# Substitutions in a minibinder against a Mytilus edulis DZIP3-like HEPN domain-containing protein

The starting design is a 63-residue, three-helix minibinder modelled against a DZIP3-like HEPN domain-containing protein from Mytilus edulis, possibly one domain of it. All structures and substitution effects described here are computed rather than measured.

Target: MMAPLLEEEENYIRLALLLKGVSPRAVRTFFDKEFPPTYLPSTLNKNYNTLNLTSVNQPINGFDCLPLPGETTPGPDLARIKWYRNILAHHDSNTMPTGDFNTAWTNVVDAVSRLGGVPMNQECQELKVKILDQSNQEIMLEIKQSQEEMKELRRTMDIENSTIRENLRDLQDSHSTLQTEHSSTTKS

Starting design: MSRRERQVRALFRLARAYKRFRRSGFRSPRLFREFEEALRRVEALGVPGLDFLDLMDVIEEAA

Modelled complex:
Amino acid sequence: MMAPLLEEEENYIRLALLLKGVSPRAVRTFFDKEFPPTYLPSTLNKNYNTLNLTSVNQPINGFDCLPLPGETTPGPDLARIKWYRNILAHHDSNTMPTGDFNTAWTNVVDAVSRLGGVPMNQECQELKVKILDQSNQEIMLEIKQSQEEMKELRRTMDIENSTIRENLRDLQDSHSTLQTEHSSTTKS
Amino acid sequence: MSRRERQVRALFRLARAYKRFRRSGFRSPRLFREFEEALRRVEALGVPGLDFLDLMDVIEEAA
């Protein structure tokens, strides 16, 4: 507890580097193994449950909670990564107590290692002992920039989605051209 | 069309392709190819600060 404020700032930055720098590549590595670009129709049935990570391979408590420790399949591991990324994105102080850091670090490294394999684990071990420098400010700025880009992107998509829904509703409600079969056009 | 508008349209295309592919039970080779193409297009356009996990979140929210 009496660790210098610098240690808790370093904890936050190491976790940020893990979650923004390594975890997306681990997940992408897993995705590419499951669905290579030359994927053939016959292999699609084999990987049905893997592709449905958000519906079929969900952790027992969903993606809004930290999965139980025994849940070590890809869905729960993705949920662990997403859960900690959300915590990082909403963290106000840019610090993390060492106990919380150790717990988060272990959970995320285990998930990253299972998804991305030995090379990703080696990256995590190197990151844990990396001497941090000016990158503190750059990582903080990158996280804030990513949050702002996501907000702007979501706002733009919400506006366009509303426009699309209005146009679709107008087409479905067109009574002057489609009077004879409205059951096929009465979607809301 | 602005770069932001191109990014947004590509993301909607990706979300729609994912939703259609998922609704098919992940069994349609044509829908898989459409999903893969849409994903590659979004990645080629690039959105600064958005990684693959952010893309997954966005398409789930938009779908």
């Amino acid at each position: 507890m009496m660790a210098p404020l610098l240690e808790e700032e370093e904890n936050y930055i190491r976790l940020a580097l893990l979650l923004k720098g390594v975890s997306p590549r681990a997940v992408r590595t897993f995705f590419d193994k499951e669905f290579p670009p030359t994927y053939l129709p016959s292999t699609l049935n084999k990987n049905y449950n893997t592709l449905n990570l958000t519906s079929v391979n969900q952790p027992i408590n969903g993606f809004d909670c930290l999965p139980l420790p025994g849940e070590t399949t890809p869905g729960p591991d993705l949920a662990r990564i997403k859960w900690y990324r959300n915590i990082l994105a909403h963290h106000d102080s840019n610090t993390m107590p060492t106990g919380d850091f150790n717990t988060a670090w272990t959970n995320v490294v285990d998930a990253v290692s299972r998804l991305g394999g030995v090379p990703m684990n080696q990256e995590c071990q190197e990151l844990k002992v990396k001497i941090l420098d000016q990158s503190n400010q750059e990582i903080m700025l990158e996280i804030k920039q990513s949050q702002e880009e996501m907000k702007e992107l979501r706002r733009t998509m919400d506006i366009e989605n509303s426009t699309i829904r209005e146009n679709l509703r107008d087409l479905q409600d067109s009574h002057s051209t489609l009077q004879t079969e409205h059951s096929s056009t009465t979607k809301s | 069309m602005s770069r932001r508008e191109r990014q947004v349209r590509a993301l909607f295309r990706l979300a729609r392709a994912y939703k259609r592919f998922r609704r098919s039970g992940f069994r349609s080779p044509r829908l898989f190819r459409e999903f893969e193409e849409a994903l590659r297009r979004v990645e080629a356009l690039g959105v600064p600060g958005l990684d693959f996990l952010d893309l997954m979140d966005v398409i789930e929210e938009a779908a």

Binder helix 1 lies along the target helix spanning Glu149 to Asn161. Helix 2 meets target Arg28, Phe31, Phe35 and Tyr39. Helix 3 and the preceding loop cover target Pro24, Val27 and Met150, and present carboxylates to target Lys20, Lys82, Arg85 and Arg154. Each round alters the parent sequence, meaning the best design so far, and is compared with it. All substitutions are in the binder.

## Round 1

The substitutions are p.Arg4Ala, p.Phe12Leu and p.Arg22Tyr, all in helix 1. Arg4 forms a salt bridge with target Glu149, Phe12 rests against target Met157, Glu160 and Asn161, and Arg22 has no stable contact. The combination is predicted to be very harmful and is dropped. No reliable placement emerges, so the cause remains unresolved.

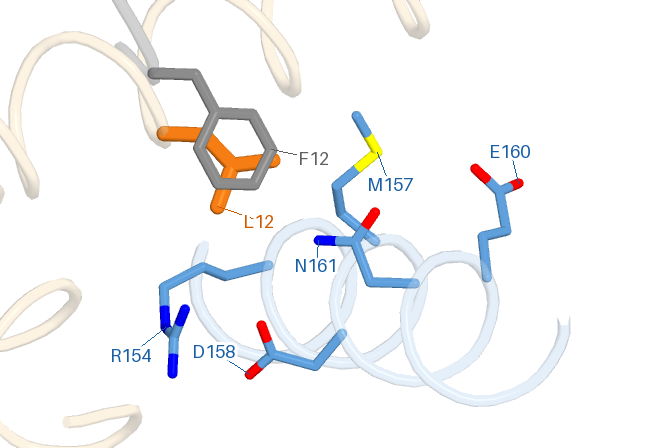
Close-up of p.Phe12Leu near target Met157, Glu160 and Asn161, with the old side chain gray, the new one orange and target residues blue. Each close-up shows one of several predicted models, with close polar atoms joined by dashes; the text counts only contacts that most of the models share.

## Round 2

This round combines p.Arg4Tyr, p.Leu11Ala and p.Leu39Val. Arg4 pairs with target Glu149, Leu11 contacts target Leu153 and Met157, and Leu39 in helix 2 grazes target Arg28. The set is computed to be strongly unfavorable and is discarded. The binder's position becomes uncertain; losing both a charge pair and hydrophobic bulk may contribute.

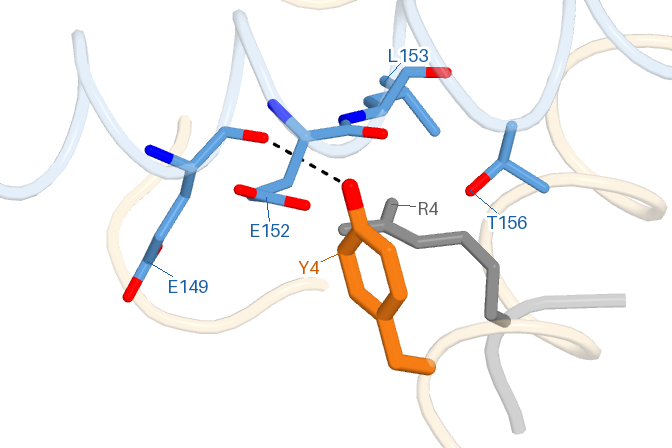
Position of p.Arg4Tyr beside target Glu149, Glu152, Leu153 and Thr156.

## Round 3

Three phenylalanines change through p.Phe21Met, p.Phe26Ala and p.Phe35Leu. Binder Phe21 brushes target Leu44, Phe26 in the first loop contacts target Tyr48 and Leu51, and binder Phe35 meets target Phe31. The variant is predicted to impair binding severely and is dropped. The binder shifts and the replacements make little or no contact, suggesting that these rings collectively help seat it.

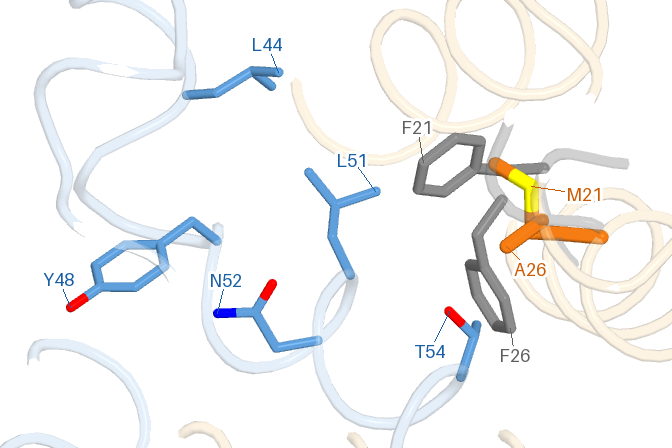
View of p.Phe26Ala and p.Phe21Met with target Leu44, Tyr48 and Leu51.

## Round 4

Here p.Arg4Tyr accompanies p.Asp54Glu and p.Val58Phe in helix 3. Arg4 pairs with target Glu149, Asp54 with target Lys20 and Arg85, and Val58 touches target Met150 and Met157. The result is computed to be unfavorable, and the parent sequence stays. Glu54 preserves the salt bridges, while Tyr4 trades its charge pair for contacts with target Leu153 and Thr156. Phe58 loses target Met150. Either loss could matter.

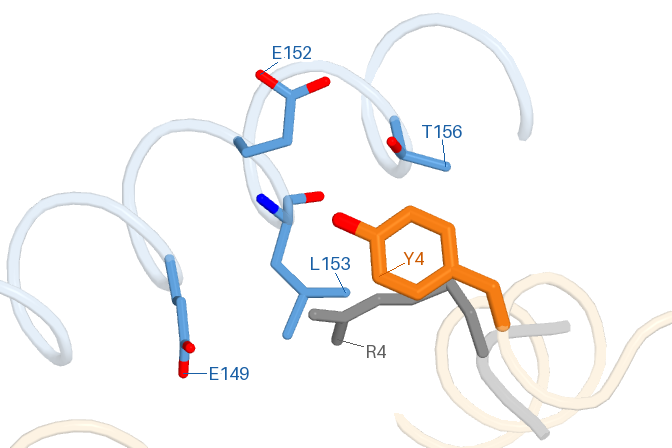
Close-up of p.Arg4Tyr with target Glu149, Leu153 and Thr156.

## Round 5

The single substitution p.Val58Leu alters the residue against target Met150 and Met157. It is predicted to improve binding and enters the parent sequence. Leu58 keeps both methionines and reaches target Arg154, while binder Ala63 gains a backbone hydrogen bond to target Asn161. Leucine's extra reach probably fills this largely hydrophobic site better.

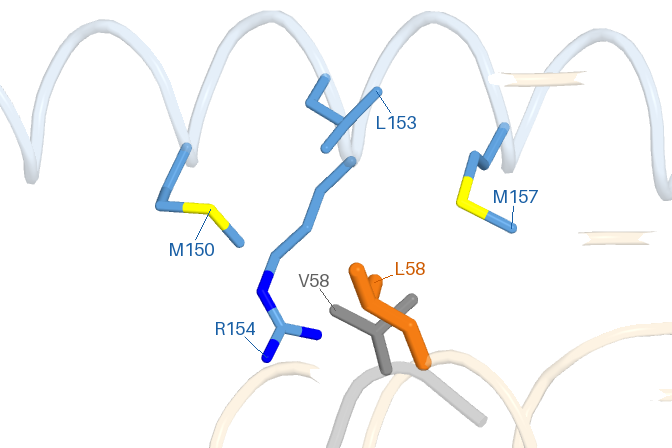
View of p.Val58Leu among target Met150, Leu153, Arg154 and Met157.

## Round 6

In helix 3, p.Leu53Tyr replaces a side chain nestled among target Pro24, Val27, Lys82 and Arg85. The change is predicted to be very harmful and is not kept. Tyr53 reaches target Ile81 and hydrogen-bonds to the backbone of target Leu78, but leaves Pro24. Binder Phe26 also loses contacts, so the larger ring may disturb the wider fit.

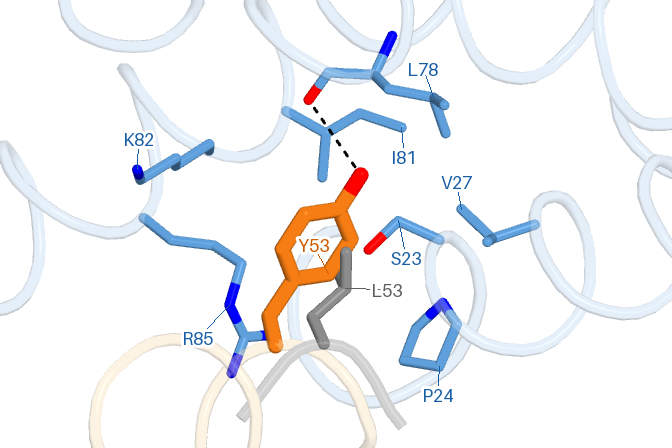
Position of p.Leu53Tyr among target Pro24, Val27, Leu78, Ile81 and Arg85.

## Round 7

Now p.Leu39Val is tested alone, at a residue only lightly touching target Arg28 and Phe31. It is computed to be strongly unfavorable and is discarded. Val39 grazes only Arg28, and binder Ala63 loses target Asn161. These modest changes hardly explain the penalty, though valine's lower helix propensity may contribute.

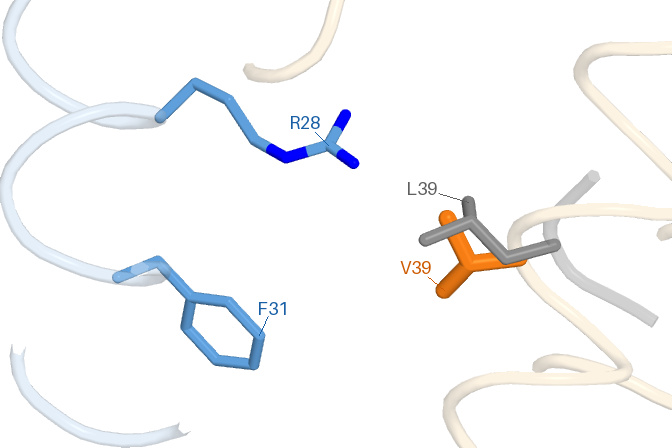
Close-up of p.Leu39Val beside target Arg28 and Phe31.

## Round 8

The substitution p.Glu43Gln neutralizes the helix 2 partner of target Arg28. It is predicted to impair binding severely, so Glu43 stays. Gln43 holds no lasting contact, the binder shifts, and binder Glu36 pairs with Arg28 instead. Since the two side chains are similar in size, the charge probably fixes this helix's position.

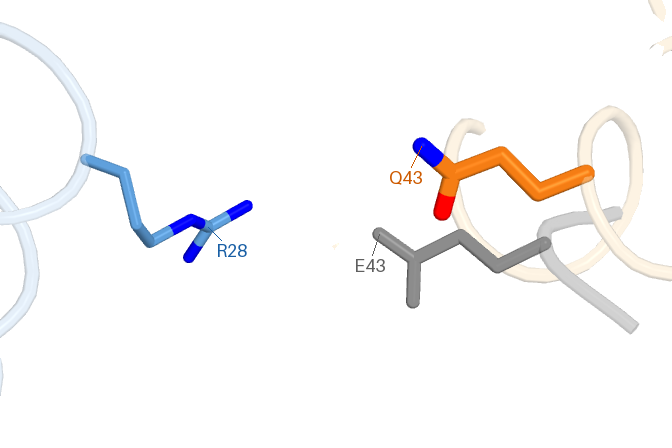
View of p.Glu43Gln with target Arg28.

## Round 9

In helix 3, p.Asp57Asn neutralizes the salt-bridge partner of target Lys82. This is predicted to be harmful and is dropped. Asn57 only skims the lysine, consistent with a preference for negative charge here.

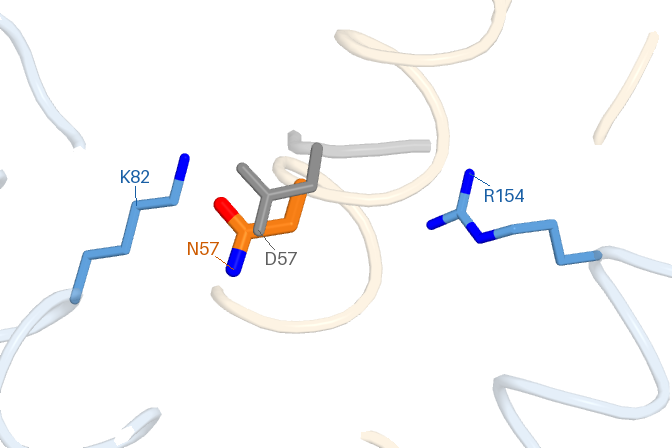
Position of p.Asp57Asn near target Lys82 and Arg154.

## Round 10

This round introduces p.Glu43Ala, p.Leu58Val and p.Ala63Pro. Glu43 pairs with target Arg28, Leu58 contacts target Met150, Arg154 and Met157, and terminal Ala63 meets target Asn161 and Ile164. The set is computed to be strongly unfavorable and is discarded. Ala43 loses the salt bridge, Val58 loses Arg154, and Pro63 loses the backbone hydrogen bond. Rounds 5 and 8 suggest that the first two substitutions both contribute.

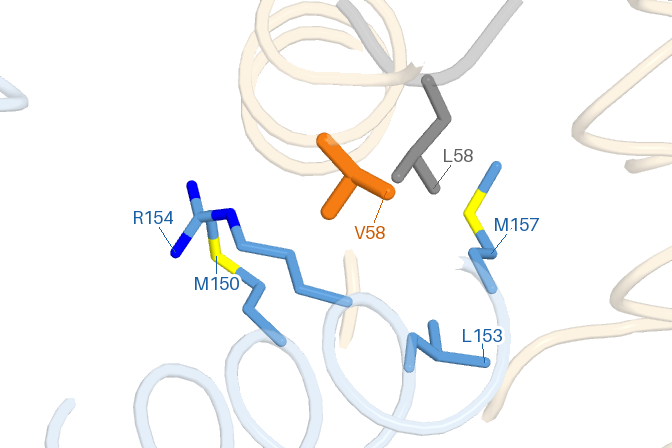
Close-up of p.Leu58Val with target Met150, Arg154 and Met157.

## Round 11

Here p.Phe12Leu joins p.Glu36Arg and p.Arg40Glu in helix 2. Phe12 contacts target Met157, Glu160, Asn161 and Ile164, Glu36 touches target Pro37, and Arg40 has no stable partner. Together they are predicted to be helpful, and all enter the parent sequence.

Leu12 keeps all those contacts except Ile164, and Glu40 brushes target Pro37. Arg36 forms a salt bridge with target Asp32 and lies against target Phe31, despite approaching the like-charged Arg28. That new pairing is a plausible source of the gain, but it is not isolated.

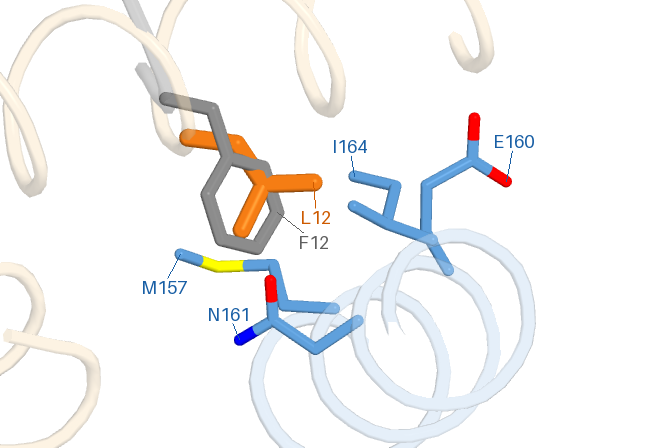
View of p.Phe12Leu beside target Met157, Glu160, Asn161 and Ile164.

## Round 12

Near the end of helix 3, p.Glu61Gln neutralizes the salt-bridge partner of target Arg154. It is predicted to be harmless but offers no gain, so the parent sequence stands. Gln61 still rests against the arginine and hydrogen-bonds to it, which apparently suffices.

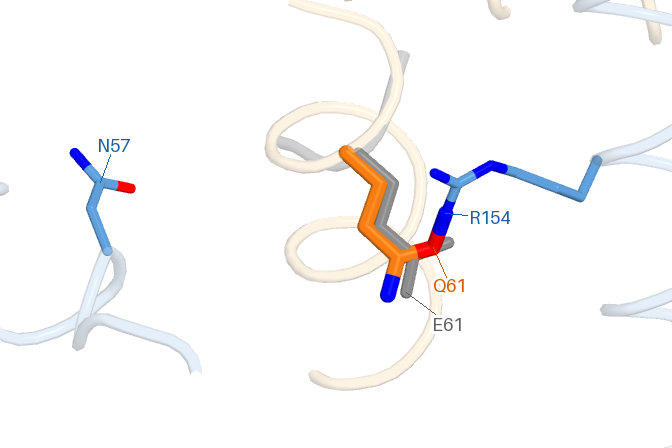
Position of p.Glu61Gln beside target Arg154.

## Round 13

The substitutions are p.Val8Phe, p.Asp51Val and p.Ala62Pro. Val8 in helix 1 contacts target Thr156 and Met157, loop residue Asp51 pairs with target Lys20 and Arg85, and Ala62 grazes target Met157 and Asn161. The variant is predicted to be very harmful and is dropped. The binder docks differently, with Phe8 against target Arg28 and Phe31 and with Val51 and Pro62 largely disengaged. Crowding at position 8 or the lost charge could be responsible.

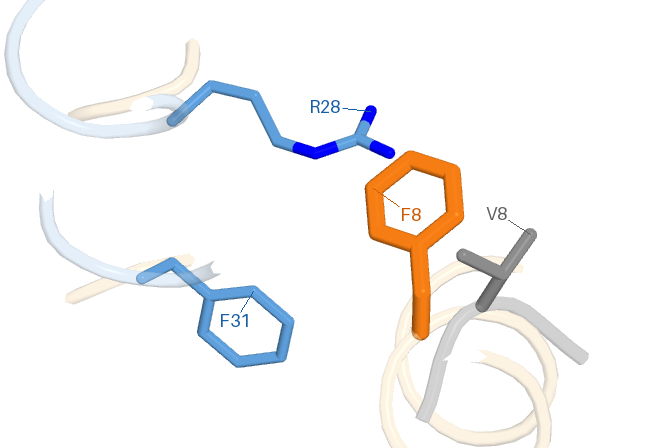
View of p.Val8Phe near target Arg28 and Phe31, with the old binder laid onto the new pose.

## Round 14

This round combines p.Phe32His, p.Val47Ile and p.Met56Phe. Binder Phe32 in helix 2 contacts target Phe35 and Leu44, loop residue Val47 touches target Glu149, and Met56 in helix 3 meets target Leu53. The set is computed to be favorable and joins the parent sequence.

His32 lies against target Phe35 and Tyr39 and hydrogen-bonds to the backbone of target Pro36. Ile47 retains Glu149, and Phe56 meets target Phe31. The polar ring and the added aromatic contact may both help, but their effects are not separated.

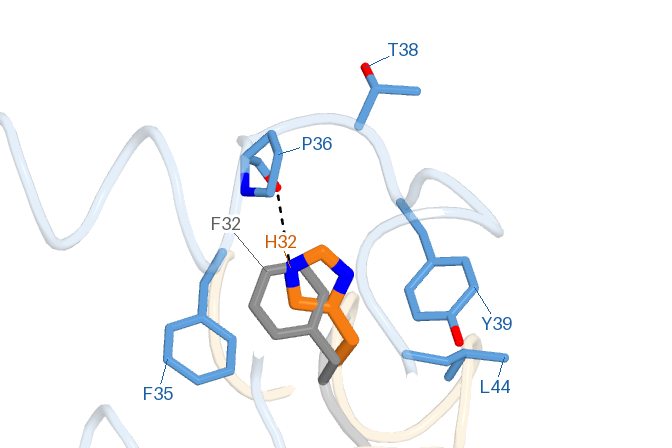
Close-up of p.Phe32His with target Phe35, Pro36, Tyr39 and Leu44.

## Round 15

Here p.Leu53Tyr comes with p.Glu34Ala and p.Leu55Met. Binder Leu53 contacts target Pro24, Val27 and Arg85, whereas Glu34 and Leu55 have no stable partners. The combination is predicted to impair binding and is discarded. Ala34 and Met55 remain unengaged. Tyr53 again leaves Pro24 for Ile81, and binder Gly49 loses its backbone hydrogen bond to target Lys20. Given round 6, tyrosine is the likeliest cause.

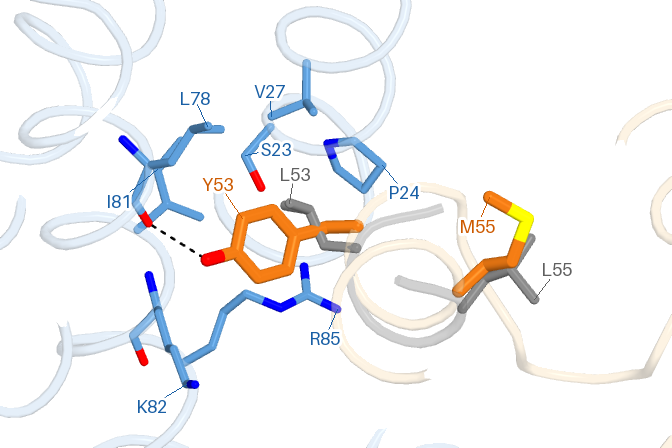
View of p.Leu53Tyr and p.Leu55Met with target Pro24, Val27, Ile81 and Arg85.

## Round 16

The substitutions are p.Leu39Asp, p.Asp51Val and p.Leu53Tyr. Leu39 contacts target Phe31, Asp51 pairs with target Lys20 and Arg85, and binder Leu53 touches target Pro24, Val27 and Arg85. The result is computed to be strongly unfavorable and is not kept. Asp39 gains a salt bridge with target Arg28, but Val51 loses its charge pairs and Tyr53 leaves Pro24 and Arg85. Disruption around target Arg85 probably outweighs the new pairing.

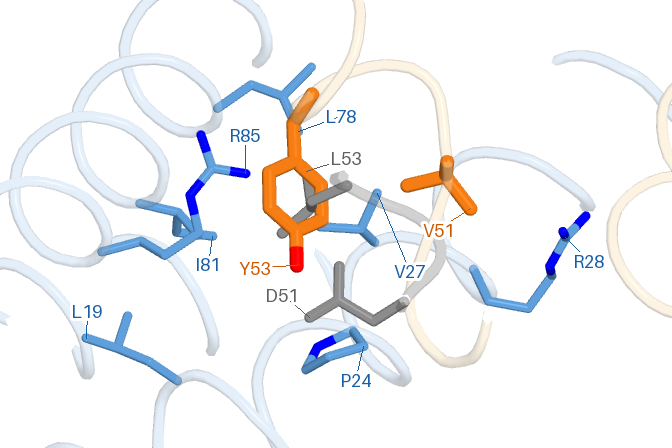
Positions of p.Leu53Tyr and p.Asp51Val near target Pro24, Val27, Ile81 and Arg85.

## Round 17

Helix 3 receives p.Phe52Leu, p.Phe56Asn and p.Glu60Arg. Phe52 contacts target Val27, Arg28 and Phe31, Phe56 also meets Phe31, and Glu60 has no stable partner. The set is predicted to be harmful and is dropped. Leu52 keeps its neighbors, Asn56 moves to target Leu51 and Leu53, and Arg60 approaches target Lys82. Reduced aromatic contact and charge repulsion are both plausible causes.

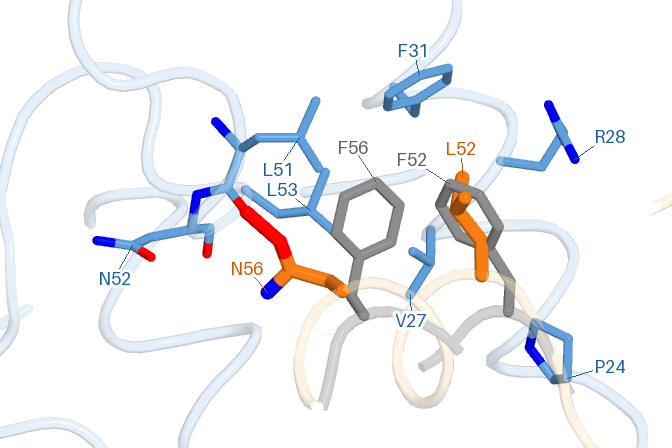
Close-up of p.Phe52Leu and p.Phe56Asn with target Val27, Arg28, Phe31 and Leu53.

## Round 18

Starting residues return through p.His32Phe, p.Arg36Glu and p.Leu58Val. His32 hydrogen-bonds to target Pro36, Arg36 pairs with target Asp32, and Leu58 contacts target Met150, Leu153 and Met157. The reversions are predicted to impair binding severely and are discarded. Phe32 keeps its aromatic neighbors without the hydrogen bond, Glu36 loses the salt bridge, and Val58 leaves Met150 and Leu153. Each loss may contribute.

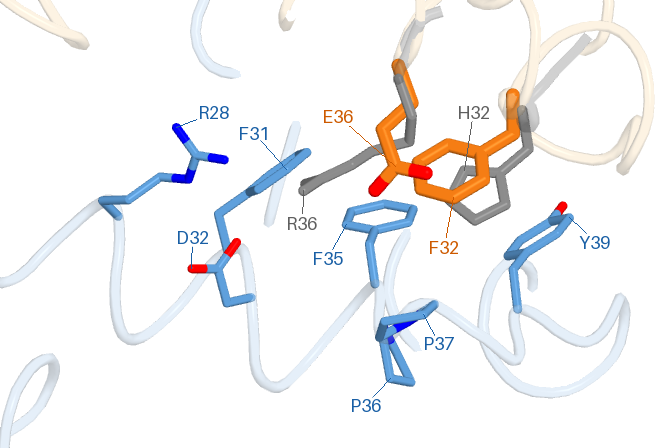
View of p.His32Phe and p.Arg36Glu with target Phe31, Asp32, Phe35, Pro36 and Tyr39.

## Final design and target preferences

The best design comes from round 14 and carries p.Phe12Leu, p.Phe32His, p.Glu36Arg, p.Arg40Glu, p.Val47Ile, p.Met56Phe and p.Val58Leu. It is predicted to bind far better than the starting design, with a confidently modelled interface.

Final sequence: MSRRERQVRALLRLARAYKRFRRSGFRSPRLHREFREALERVEALGIPGLDFLDLFDLIEEAA

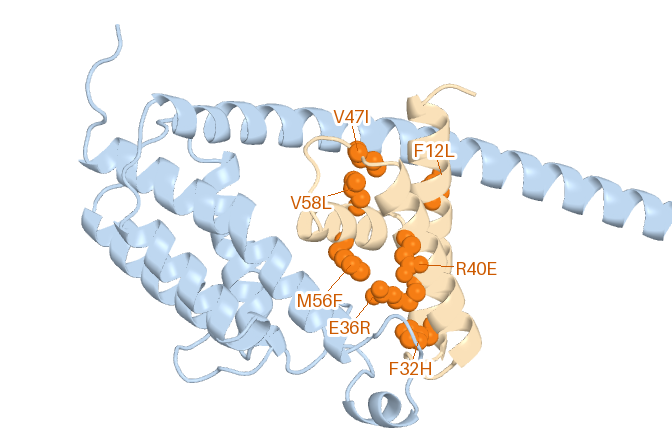
The whole final complex, with the target pale blue, the binder pale orange and side chains that differ from the start as orange spheres.

The predictions favor well-fitted hydrophobic side chains beside matched charges. Single substitutions support leucine at binder positions 39, 53 and 58, and carboxylates at 43 and 57, facing target Arg28 and Lys82. Position 61 accepts a neutral amide.

Less direct evidence, from combined substitutions and modelled contacts, favors Asp51 and Asp54 against target Lys20 and Arg85, Arg4 against target Glu149, and Arg36 against target Asp32. It also favors aliphatic residues at 8, 11 and 12 along target Met157, and rings at 26, 32, 35, 52 and 56 around target Phe31 and Phe35, with histidine at 32 adding a hydrogen bond.

The predictions argue most clearly against tyrosine at 53, valine at 39 or 58, and neutralizing 43 or 57.